# Reading a Nanobody Interface on a Transcription Elongation Factor Protein

The target is a transcription elongation factor family protein from Alteromonadales, and the sequence shown may be only one domain of it. The binder is a nanobody, a single antibody domain that reaches its target mostly through three loops, CDR1, CDR2 and CDR3. Numbering simply counts along each chain as shown.

Target sequence: MGENMNTRPNIVISCVDMAVIEHHLDETRLPREFLDELEVELARAKIVEPNVMPANVACLNRQVTFKVLETGKVFTKTLTAPDQVDKYDDSLSVFAPLGAALIGLSVGQSIQWKTNRGLQSVEIVHVAS

Starting nanobody: QVQLQESGGGLVQAGGSLRLSCAVSGSSISDYIIGWYRQAPGKQREFVASILSPRTTSYRDSVKGRFTISRDNAKNTVYLQMNSLKPEDTAVYYCNARLQLSAGFSRGPPYWGQGTQVTVSS

Structure prediction before any mutation:
């Protein structure tokens, strides 16, 4: 139901990453609004084995390069579980608003969300493992 | 199925103005974030502006103060008013629509229009 016509494809996530994320859901202190949206996305995700995870998809422990569409500035962050933010110099927790926005997106896809000052927009430019 | 049709492009001298329209059919624009993008030959497509509601918009930094995005729900149409046009603004302009989710969080692929040419002569 609701599929295809509104063109919101399911995100792809590995079963290993799903287990890590679910472990932290009960202990997270994310704002309720963001947590609810992340849980909706996870509930409809296509779950795959790690060895068939597409190379161009943002997932845990991959460097994700994204462009802020308003400024044109490009940033690179490595997605992590919230208890592993010290693992990389450029860590971004999947439970931060931007991390929740990026998980499961492919290169070329973009996302927009409402902030207090308007819409924030980013596009995935590159993903490296 | 959502369909988008751009109009209002043309040739204009630098310093001039144009107003682009994005007419949407197949669904109400109130359910969507509507955006404008542009692409010049040999360059990557770039973001111009987007609108969720009259108070919730965003603009590419280089067009802030010159371009204004607006919408008319009764006509199911989004407008891009482009003032103080520069040769650098020459491009094909596309609108797109992304389904709005409950918190304004939109991750799905957009529907795209066919584009309208804007040419700004020096």
């Amino acid at each position: 139901m609701g599929e295809n016509m509104n063109t919101r494809p399911n995100i792809v996530i590995s079963c290993v990453d799903m287990a890590v994320i679910e472990h932290h859901l009960d202990e997270t202190r994310l704002p309720r609004e963001f947590l609810d949206e992340l849980e909706v996305e996870l509930a409809r995700a296509k779950i795959v084995e790690p060895n068939v995870m597409p190379a161009n998809v943002a997932c845990l422990n991959r460097q994700v390069t994204f462009k802020v569409l308003e400024t044109g500035k490009v940033f690179t962050k490595t997605l992590t579980a919230p208890d592993q933010v010290d693992k990389y110099d450029d860590s971004l927790s999947v439970f931060a608003p931007l991390g929740a926005a990026l998980i499961g997106l492919s290169v070329g896809q973009s996302i927009q969300w409402k902030t207090n000052r308007g819409l924030q927009s980013v596009e995935i430019v590159h993903v490296a493992s | 199925q959502v369909q988008l049709q751009e109009s209002g492009g043309g040739l204009v001298q630098a310093g001039g103005s144009l107003r682009l329209s994005c007419a949407v059919s197949g669904s109400s624009i109130s359910d969507y974030i509507i955006g404008w993008y542009r692409q010049a030959p040999g360059k990557q497509r770039e973001f111009v502006a987007s609108i969720l509601s009259p108070r919730t918009t965003s603009y590419r930094d280089s067009v802030k103060g010159r371009f204004t995005i607006s919408r008319d729900n009764a006509k199911n149409t989004v407008y891009l008013q482009m003032n103080s046009l520069k040769p650098e603004d020459t491009a094909v302009y596309y609108c797109n629509a992304r389904l709005q989710l409950s918190a304004g969080f939109s991750r799905g692929p957009p529907y795209w229009g066919q584009g309208t040419q804007v040419t700004v002569s020096s």

The site combines three kinds of surface. A helix carries the acidic residues Glu33, Glu37 and Glu41, with Phe34 among them. Strands supply Ser110, Ile111, Gln112, Trp113, Lys114 and Leu119, a mixture of polar, greasy and charged groups. Loops add Arg8, Glu70 and Leu105 around the edges. In the starting model, CDR3 covers the helix and the strand beside it, while CDR1 and CDR2 lie over Gln112, Lys114, Leu119 and Glu70.

Structures and binding effects alike come from a prediction model, so treat them as reasonable guesses, not laboratory results. Each variant below is built on the running best and compared with it. A mutation is kept only if the whole variant is predicted to be better.

## 1. Phe105Val + Tyr111Leu

Both mutations fall in CDR3. In the starting design, binder Phe105 rests against target Glu37, Ala101, Ile111 and Trp113, and binder Tyr111 hydrogen-bonds to the backbone of target Met5.

This variant is disfavored by the calculation, and the starting design remains the running best. Val105 still touches Glu37, Ile111 and Trp113 but no longer reaches Ala101. Leu111 has no lasting contact with the target, and nearby binder Ala103 loses its contact with Glu33. A likely reason is that both new side chains do less: valine is smaller than phenylalanine, and leucine cannot hydrogen-bond. The pair does not reveal which change costs more.

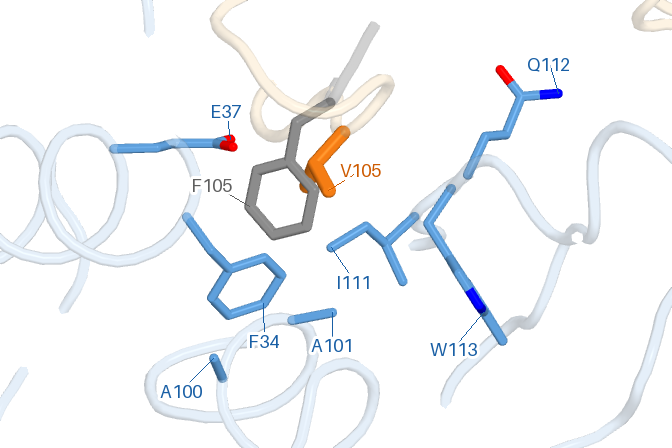
Phe105Val, with the old side chain in gray, the new one in orange and target residues in blue, including Glu37, Ile111 and Trp113. Only one of the repeated predictions is pictured each time, with dashes for its possible hydrogen bonds; the text follows the consensus of the predictions, so the two can differ.

## 2. Phe105Arg + Ser106Pro

Here Phe105, with the same four target neighbors, becomes a long, positively charged arginine. Next to it, binder Ser106 pairs with target Gln112 through a backbone-to-backbone hydrogen bond, and it becomes proline.

The combination is predicted to destabilize the complex by a large margin, so it is not carried forward. The model cannot place this variant reliably on the target, which means there are no new contacts to interpret. One plausible contributor is proline, which has no backbone N–H and so is a poor substitute wherever backbone hydrogen bonding matters. The arginine may contribute too, and this variant cannot separate them.

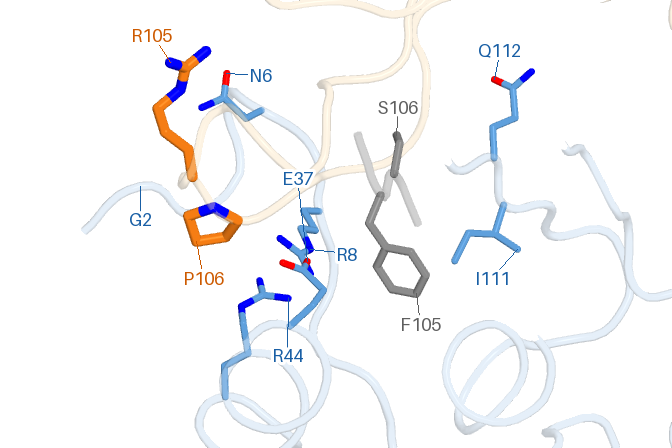
Phe105Arg and Ser106Pro, laid onto the earlier design's pose, near target Glu37, Ile111 and Gln112.

## 3. Pro54Ala

Binder Pro54 sits in CDR2 and has no lasting contact with the target. The mutation trims its ring to a single methyl group.

Predicted binding is essentially unchanged, and the running best stays as it was. Ala54 makes no lasting contact either. Elsewhere, Phe105 loses its contact with target Trp113, but with no visible penalty overall. The simplest inference is that this side chain lies outside the working part of the interface.

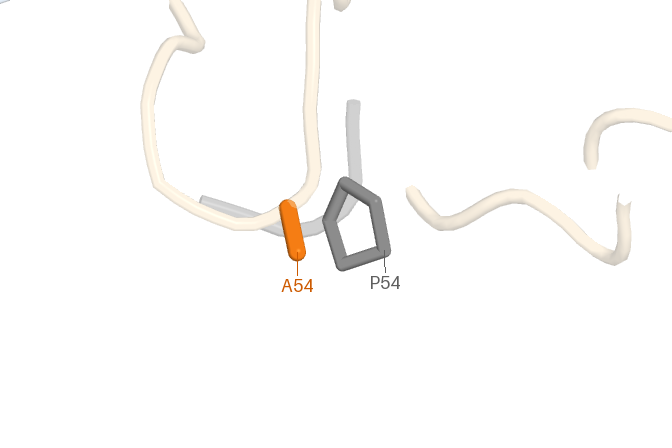
Pro54Ala in CDR2, with no target residue close enough to be drawn.

## 4. Ser53Asp

One position earlier in CDR2, binder Ser53 also lacks a lasting contact. The mutation replaces its small hydroxyl group with a negatively charged side chain.

This variant is expected to be a stronger binder, and Ser53Asp is carried forward in the new running best. Asp53 comes just within reach of target Lys114, while binder Arg107 gives up its packing against Glu41. Attraction between the negative aspartate and the positive lysine probably helps, though the contact itself is marginal.

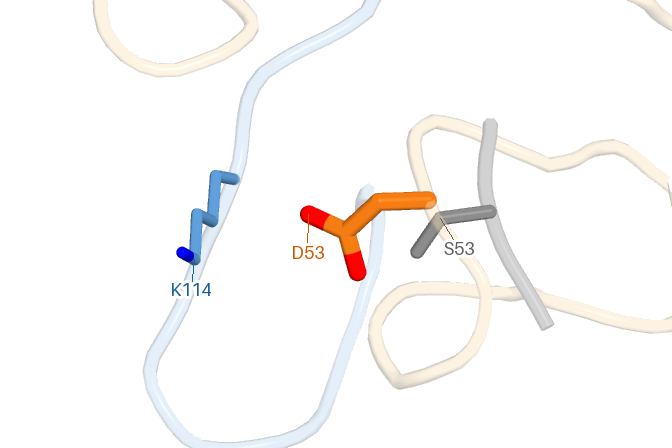
Ser53Asp beside target Lys114.

## 5. Ser50Leu

Binder Ser50, at the start of CDR2, hydrogen-bonds to target Gln112. Leucine is larger and entirely nonpolar.

The calculation disfavors this mutation strongly, and the running best is unchanged. No trustworthy placement emerges for the variant, so its contacts cannot be read. The likely problem is that leucine cannot replace serine's hydrogen bond to a polar partner.

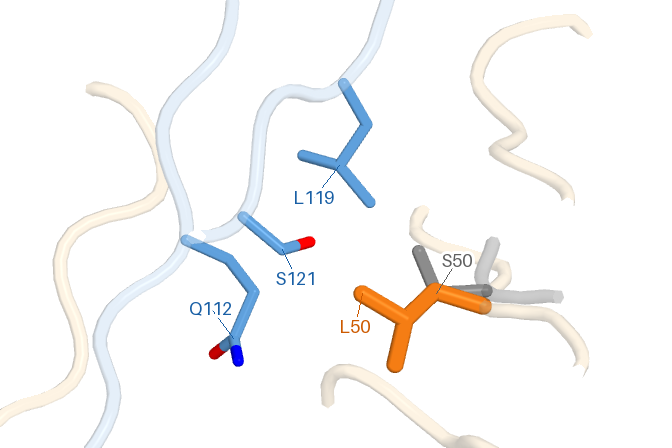
Ser50Leu near target Gln112, Leu119 and Ser121.

## 6. Ser58Asn + Tyr59Met

Toward the end of CDR2, binder Ser58 hydrogen-bonds to target Glu70 and also packs against Glu70 and Leu119. Its neighbor Tyr59 only grazes Glu70. The two become asparagine and methionine.

Predicted binding is far weaker, and neither mutation is kept. Once again the model finds no dependable arrangement. Asparagine can also form hydrogen bonds, so a simple loss of polarity at position 58 does not account for the result. The cause stays open, as does each mutation's share of it.

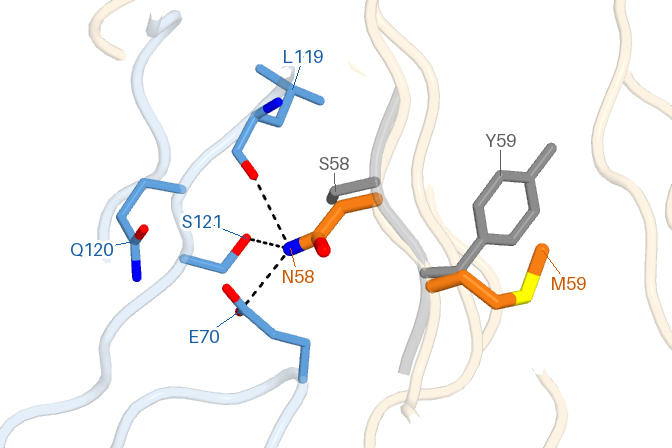
Ser58Asn and Tyr59Met near target Glu70, Leu119 and Gln120.

## 7. Asp31Asn

Binder Asp31 is in CDR1 and has no lasting contact with the target. Asparagine keeps nearly the same size but removes the negative charge.

The calculation rates this variant about level with the running best, which is therefore retained without the mutation. Asn31 makes no lasting contact, although Arg107 packs against target Glu41 again. Apparently the charge at position 31 matters little to this interface.

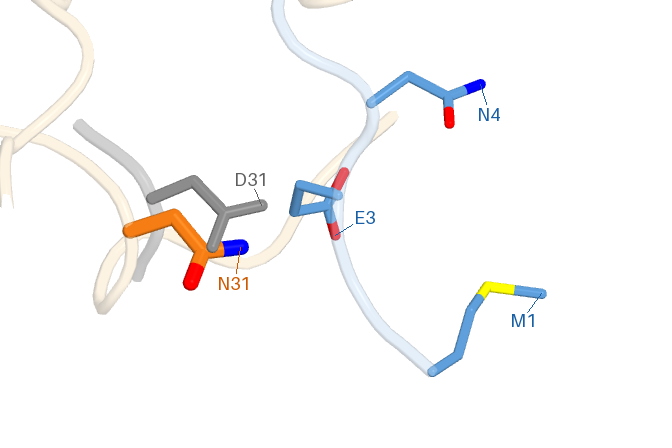
Asp31Asn, with target Met1, Glu3 and Asn4 nearby.

## 8. Phe105Arg

This variant tests arginine at position 105 without the neighboring proline. In the running best, Phe105 packs against target Phe34, Glu37, Ala101 and Trp113.

The mutation is predicted to destabilize the complex, and phenylalanine stays. Arg105 still touches Phe34, Glu37 and Trp113 but loses Ala101. Binder Arg98 loses a hydrogen bond to Ser110, while Arg107 gains packing against Glu41. Being near acidic Glu37 evidently does not rescue the arginine, perhaps because a charged chain is a poor replacement for an aromatic ring beside Phe34 and Trp113.

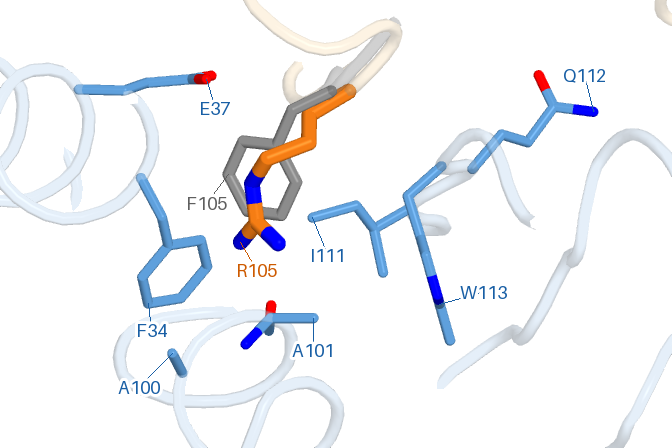
Phe105Arg among target Phe34, Glu37, Ala101 and Trp113.

## 9. Thr56Ile + Leu101Phe

Binder Thr56, in CDR2, packs against target Lys114, Gly118 and Leu119. Binder Leu101, in CDR3, packs against Arg8 and Glu37. Both mutations bring in a larger nonpolar side chain.

Together they are expected to make a weaker binder, so the running best does not change. Ile56 keeps all three of threonine's contacts, whereas Phe101 holds on to Arg8 but loses Glu37. That loss hints at trouble at position 101, yet it cannot settle which mutation is responsible.

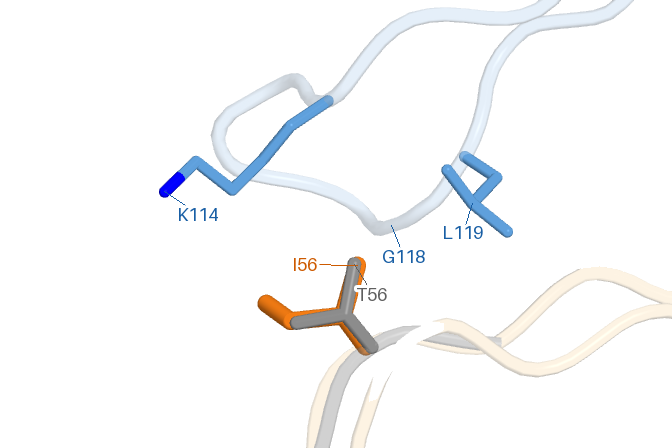
Thr56Ile against target Lys114, Gly118 and Leu119.

## 10. Phe105Asp

Position 105 now receives a short, negatively charged side chain in place of the phenylalanine that packs against Phe34, Glu37, Ala101 and Trp113.

Predicted binding is weaker, and Phe105 is retained. The binder shifts on the target. Residue 105 now packs against Arg8 and hydrogen-bonds to it through its own backbone, but the aspartate also lies close to Glu41. Leu101 loses Arg8, and Ser106 loses its backbone pairing with Gln112. Repulsion between like charges is a likely part of the cost.

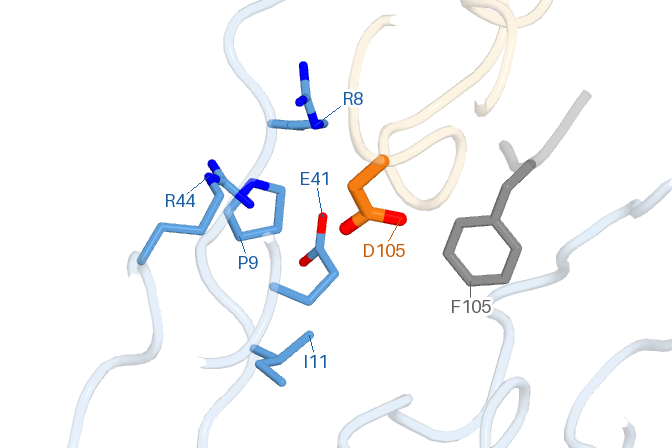
Phe105Asp, with the old binder laid onto the new pose, near target Arg8, Pro9 and Glu41.

## 11. Ile33Leu

Binder Ile33, in CDR1, packs against target Gln112 and Leu119. Leucine has the same number of atoms and is just as greasy, but it branches at a different point.

Even this conservative mutation is disfavored by the calculation, and isoleucine stays. Leu33 touches the same two residues, while binder Leu52 loses its packing against Lys114. The difference in shape may disturb the fit, but the contacts explain the result only in part.

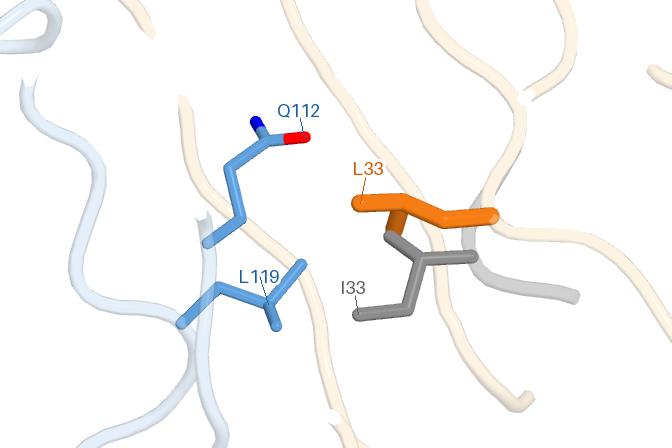
Ile33Leu against target Gln112 and Leu119.

## 12. Pro54Ala + Ala103Gly

Pro54Ala returns, this time on a background that contains Asp53. It is joined by a CDR3 mutation at Ala103, which makes only marginal contact with target Glu33 and Glu37. Pro54 still touches nothing lastingly.

The pair is predicted to stabilize the complex, and both mutations enter the running best alongside Ser53Asp. Ala54 remains without a lasting contact, and Gly103 just brushes Glu33 and Lys114. Since Pro54Ala alone made no difference on the starting design, Ala103Gly may supply most of the gain, perhaps because glycine is smaller and more flexible. No variant tests it alone, however, and the contacts offer little explanation.

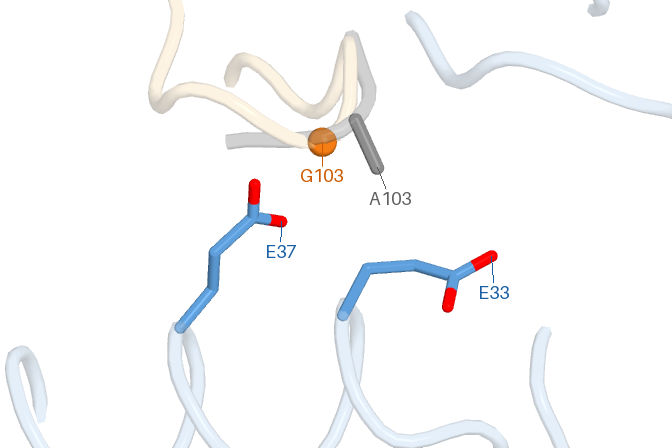
Ala103Gly near target Glu33 and Glu37.

## 13. Gln100Leu

Binder Gln100, in CDR3, has no lasting contact with the target. The mutation exchanges a polar side chain for a nonpolar one of similar length.

This variant is expected to be a weaker binder, so glutamine remains. Leu100 gains no contact of its own, and nearby Arg98 loses its hydrogen bond to the backbone of target Ser110. The effect may therefore be indirect, passing through the loop, though the contacts do not prove it.

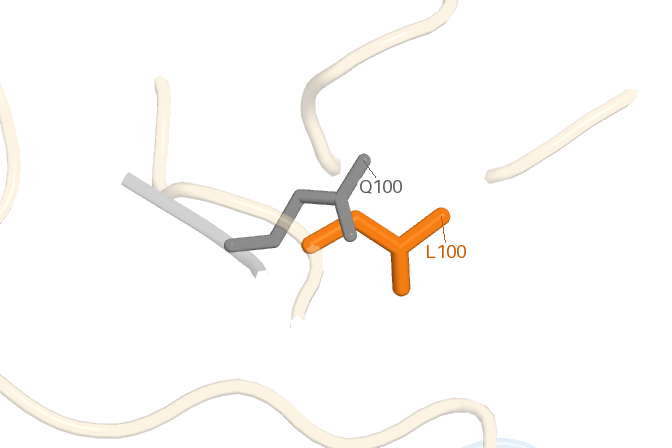
Gln100Leu in CDR3, with no target residue close enough to be drawn.

## 14. Arg107Asn

In the running best, binder Arg107 does several jobs. It forms a salt bridge with target Glu41, packs against Glu41, Leu105 and Ile111, and hydrogen-bonds to the backbone of Ala100 and Ile103. Asparagine is shorter and uncharged.

The mutation is predicted to destabilize the complex, and arginine is kept. Asn107 retains only the packing against Leu105 and Ile111. Tyr111 gains a contact with Asn6, but Arg98 loses its packing on Gln112 and Phe105 loses Trp113. The most direct explanation is that a neutral side chain cannot form the salt bridge with Glu41.

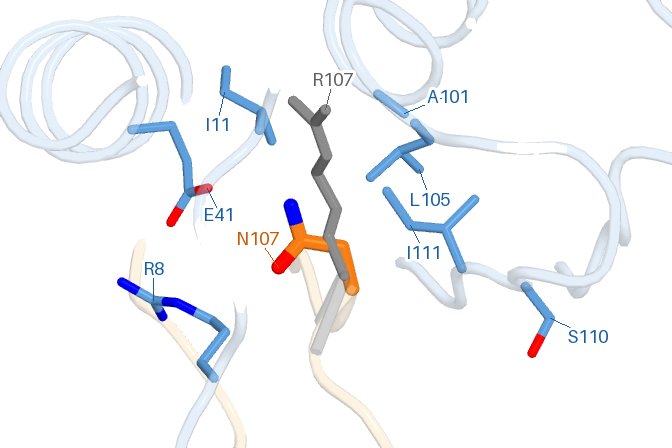
Arg107Asn near target Glu41, Leu105 and Ile111.

## 15. Asp31Asn + Gln100Leu

Two mutations seen separately now come together, one in CDR1 and one in CDR3. Neither Asp31 nor Gln100 has a lasting contact with the target.

Predicted binding is weaker than for the running best, which stands. Neither new side chain finds a partner. Leu52 loses its packing against Lys114 and Leu119, and Arg98 again loses its hydrogen bond to the Ser110 backbone. Because Asp31Asn alone was neutral on an earlier background and Gln100Leu alone was unfavorable, the leucine is the likelier burden.

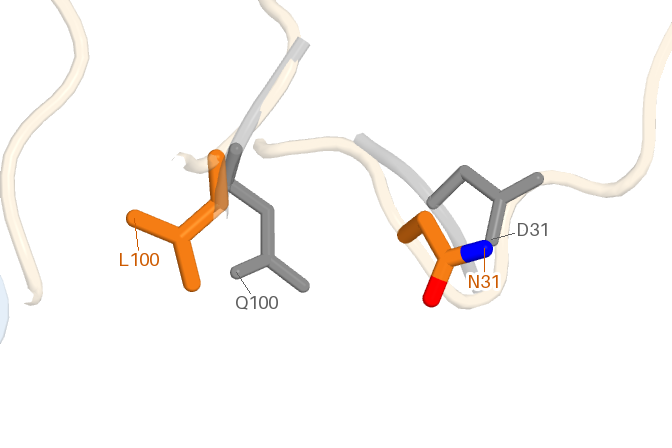
Asp31Asn and Gln100Leu, with the old binder laid onto the new pose and no target residue close enough to be drawn.

## 16. Ser50Met + Arg98Met

Ser50 again provides a hydrogen bond to target Gln112. Arg98, in CDR3, hydrogen-bonds to Ser110, including its backbone, and packs against Gln112. Both become methionine, which is flexible and uncharged.

The calculation disfavors the pair, and neither mutation is adopted. Met50 packs against Gln112, Leu119 and Ser121, and Met98 keeps only Gln112. Binder Gly108 gains a backbone pairing with Ser110, but Phe105 loses Trp113. Added packing apparently does not repay the lost side-chain hydrogen bonds, although the two positions cannot be judged separately.

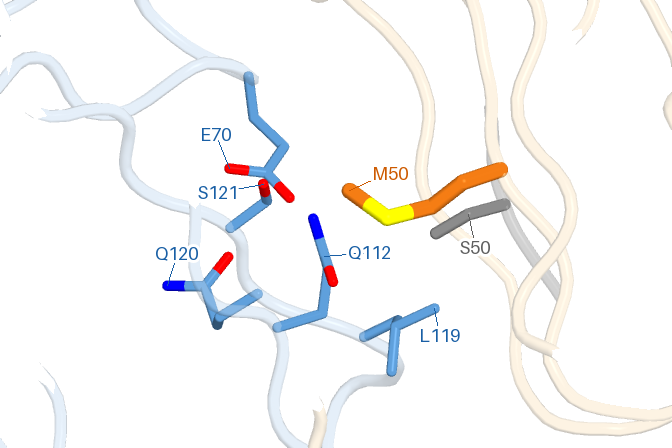
Ser50Met near target Gln112, Leu119 and Ser121.

## The overall best design

The best design is the variant carrying Ser53Asp + Pro54Ala + Ala103Gly. It is predicted to bind far more strongly than the starting design, with moderate confidence in the modelled interface.

Final nanobody: QVQLQESGGGLVQAGGSLRLSCAVSGSSISDYIIGWYRQAPGKQREFVASILDARTTSYRDSVKGRFTISRDNAKNTVYLQMNSLKPEDTAVYYCNARLQLSGGFSRGPPYWGQGTQVTVSS

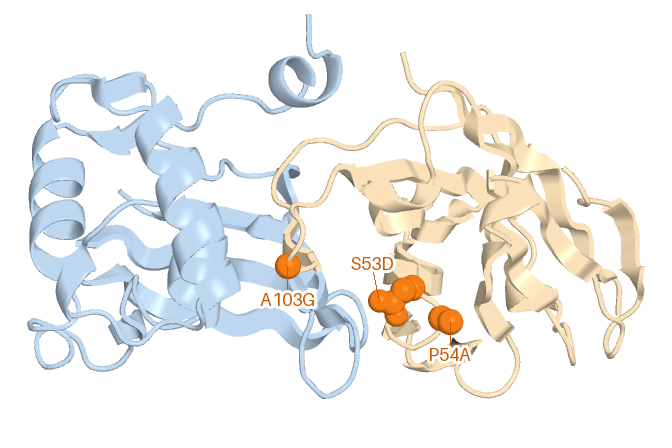
The whole final complex, with the target in pale blue, the binder in pale orange and the side chains that differ from the start shown as orange spheres.

## What this target wants from a binder

The predictions favor an aromatic side chain at position 105, where phenylalanine meets Phe34, Glu37, Ala101 and Trp113. Arginine and aspartate each do worse there alone. Valine also appears in a weaker variant, but only together with Tyr111Leu.

Position 107 favors a long, positive side chain that can reach Glu41 and the backbone nearby. Position 50 favors a small, polar residue facing Gln112: leucine fails badly alone, and methionine does poorly alongside Arg98Met. Arg98 looks useful for its hydrogen bonds to Ser110, though it was never tested alone. At position 33, isoleucine is preferred even to leucine.

Near Lys114, a negative charge at position 53 is favored. Glycine at 103 is promising but not isolated, while positions 31 and 54 appear tolerant. Ser58 contacts Glu70 and is best left alone, with the caveat that its only test also changed Tyr59.

What to avoid follows from the same pattern: negative charge close to the acidic helix, greasy replacements for side chains that hydrogen-bond to the strands, and proline at position 106, where the evidence comes only from a double mutation. Lack of contact is not a license to change a residue freely either, since Gln100Leu is predicted to weaken binding without touching the target.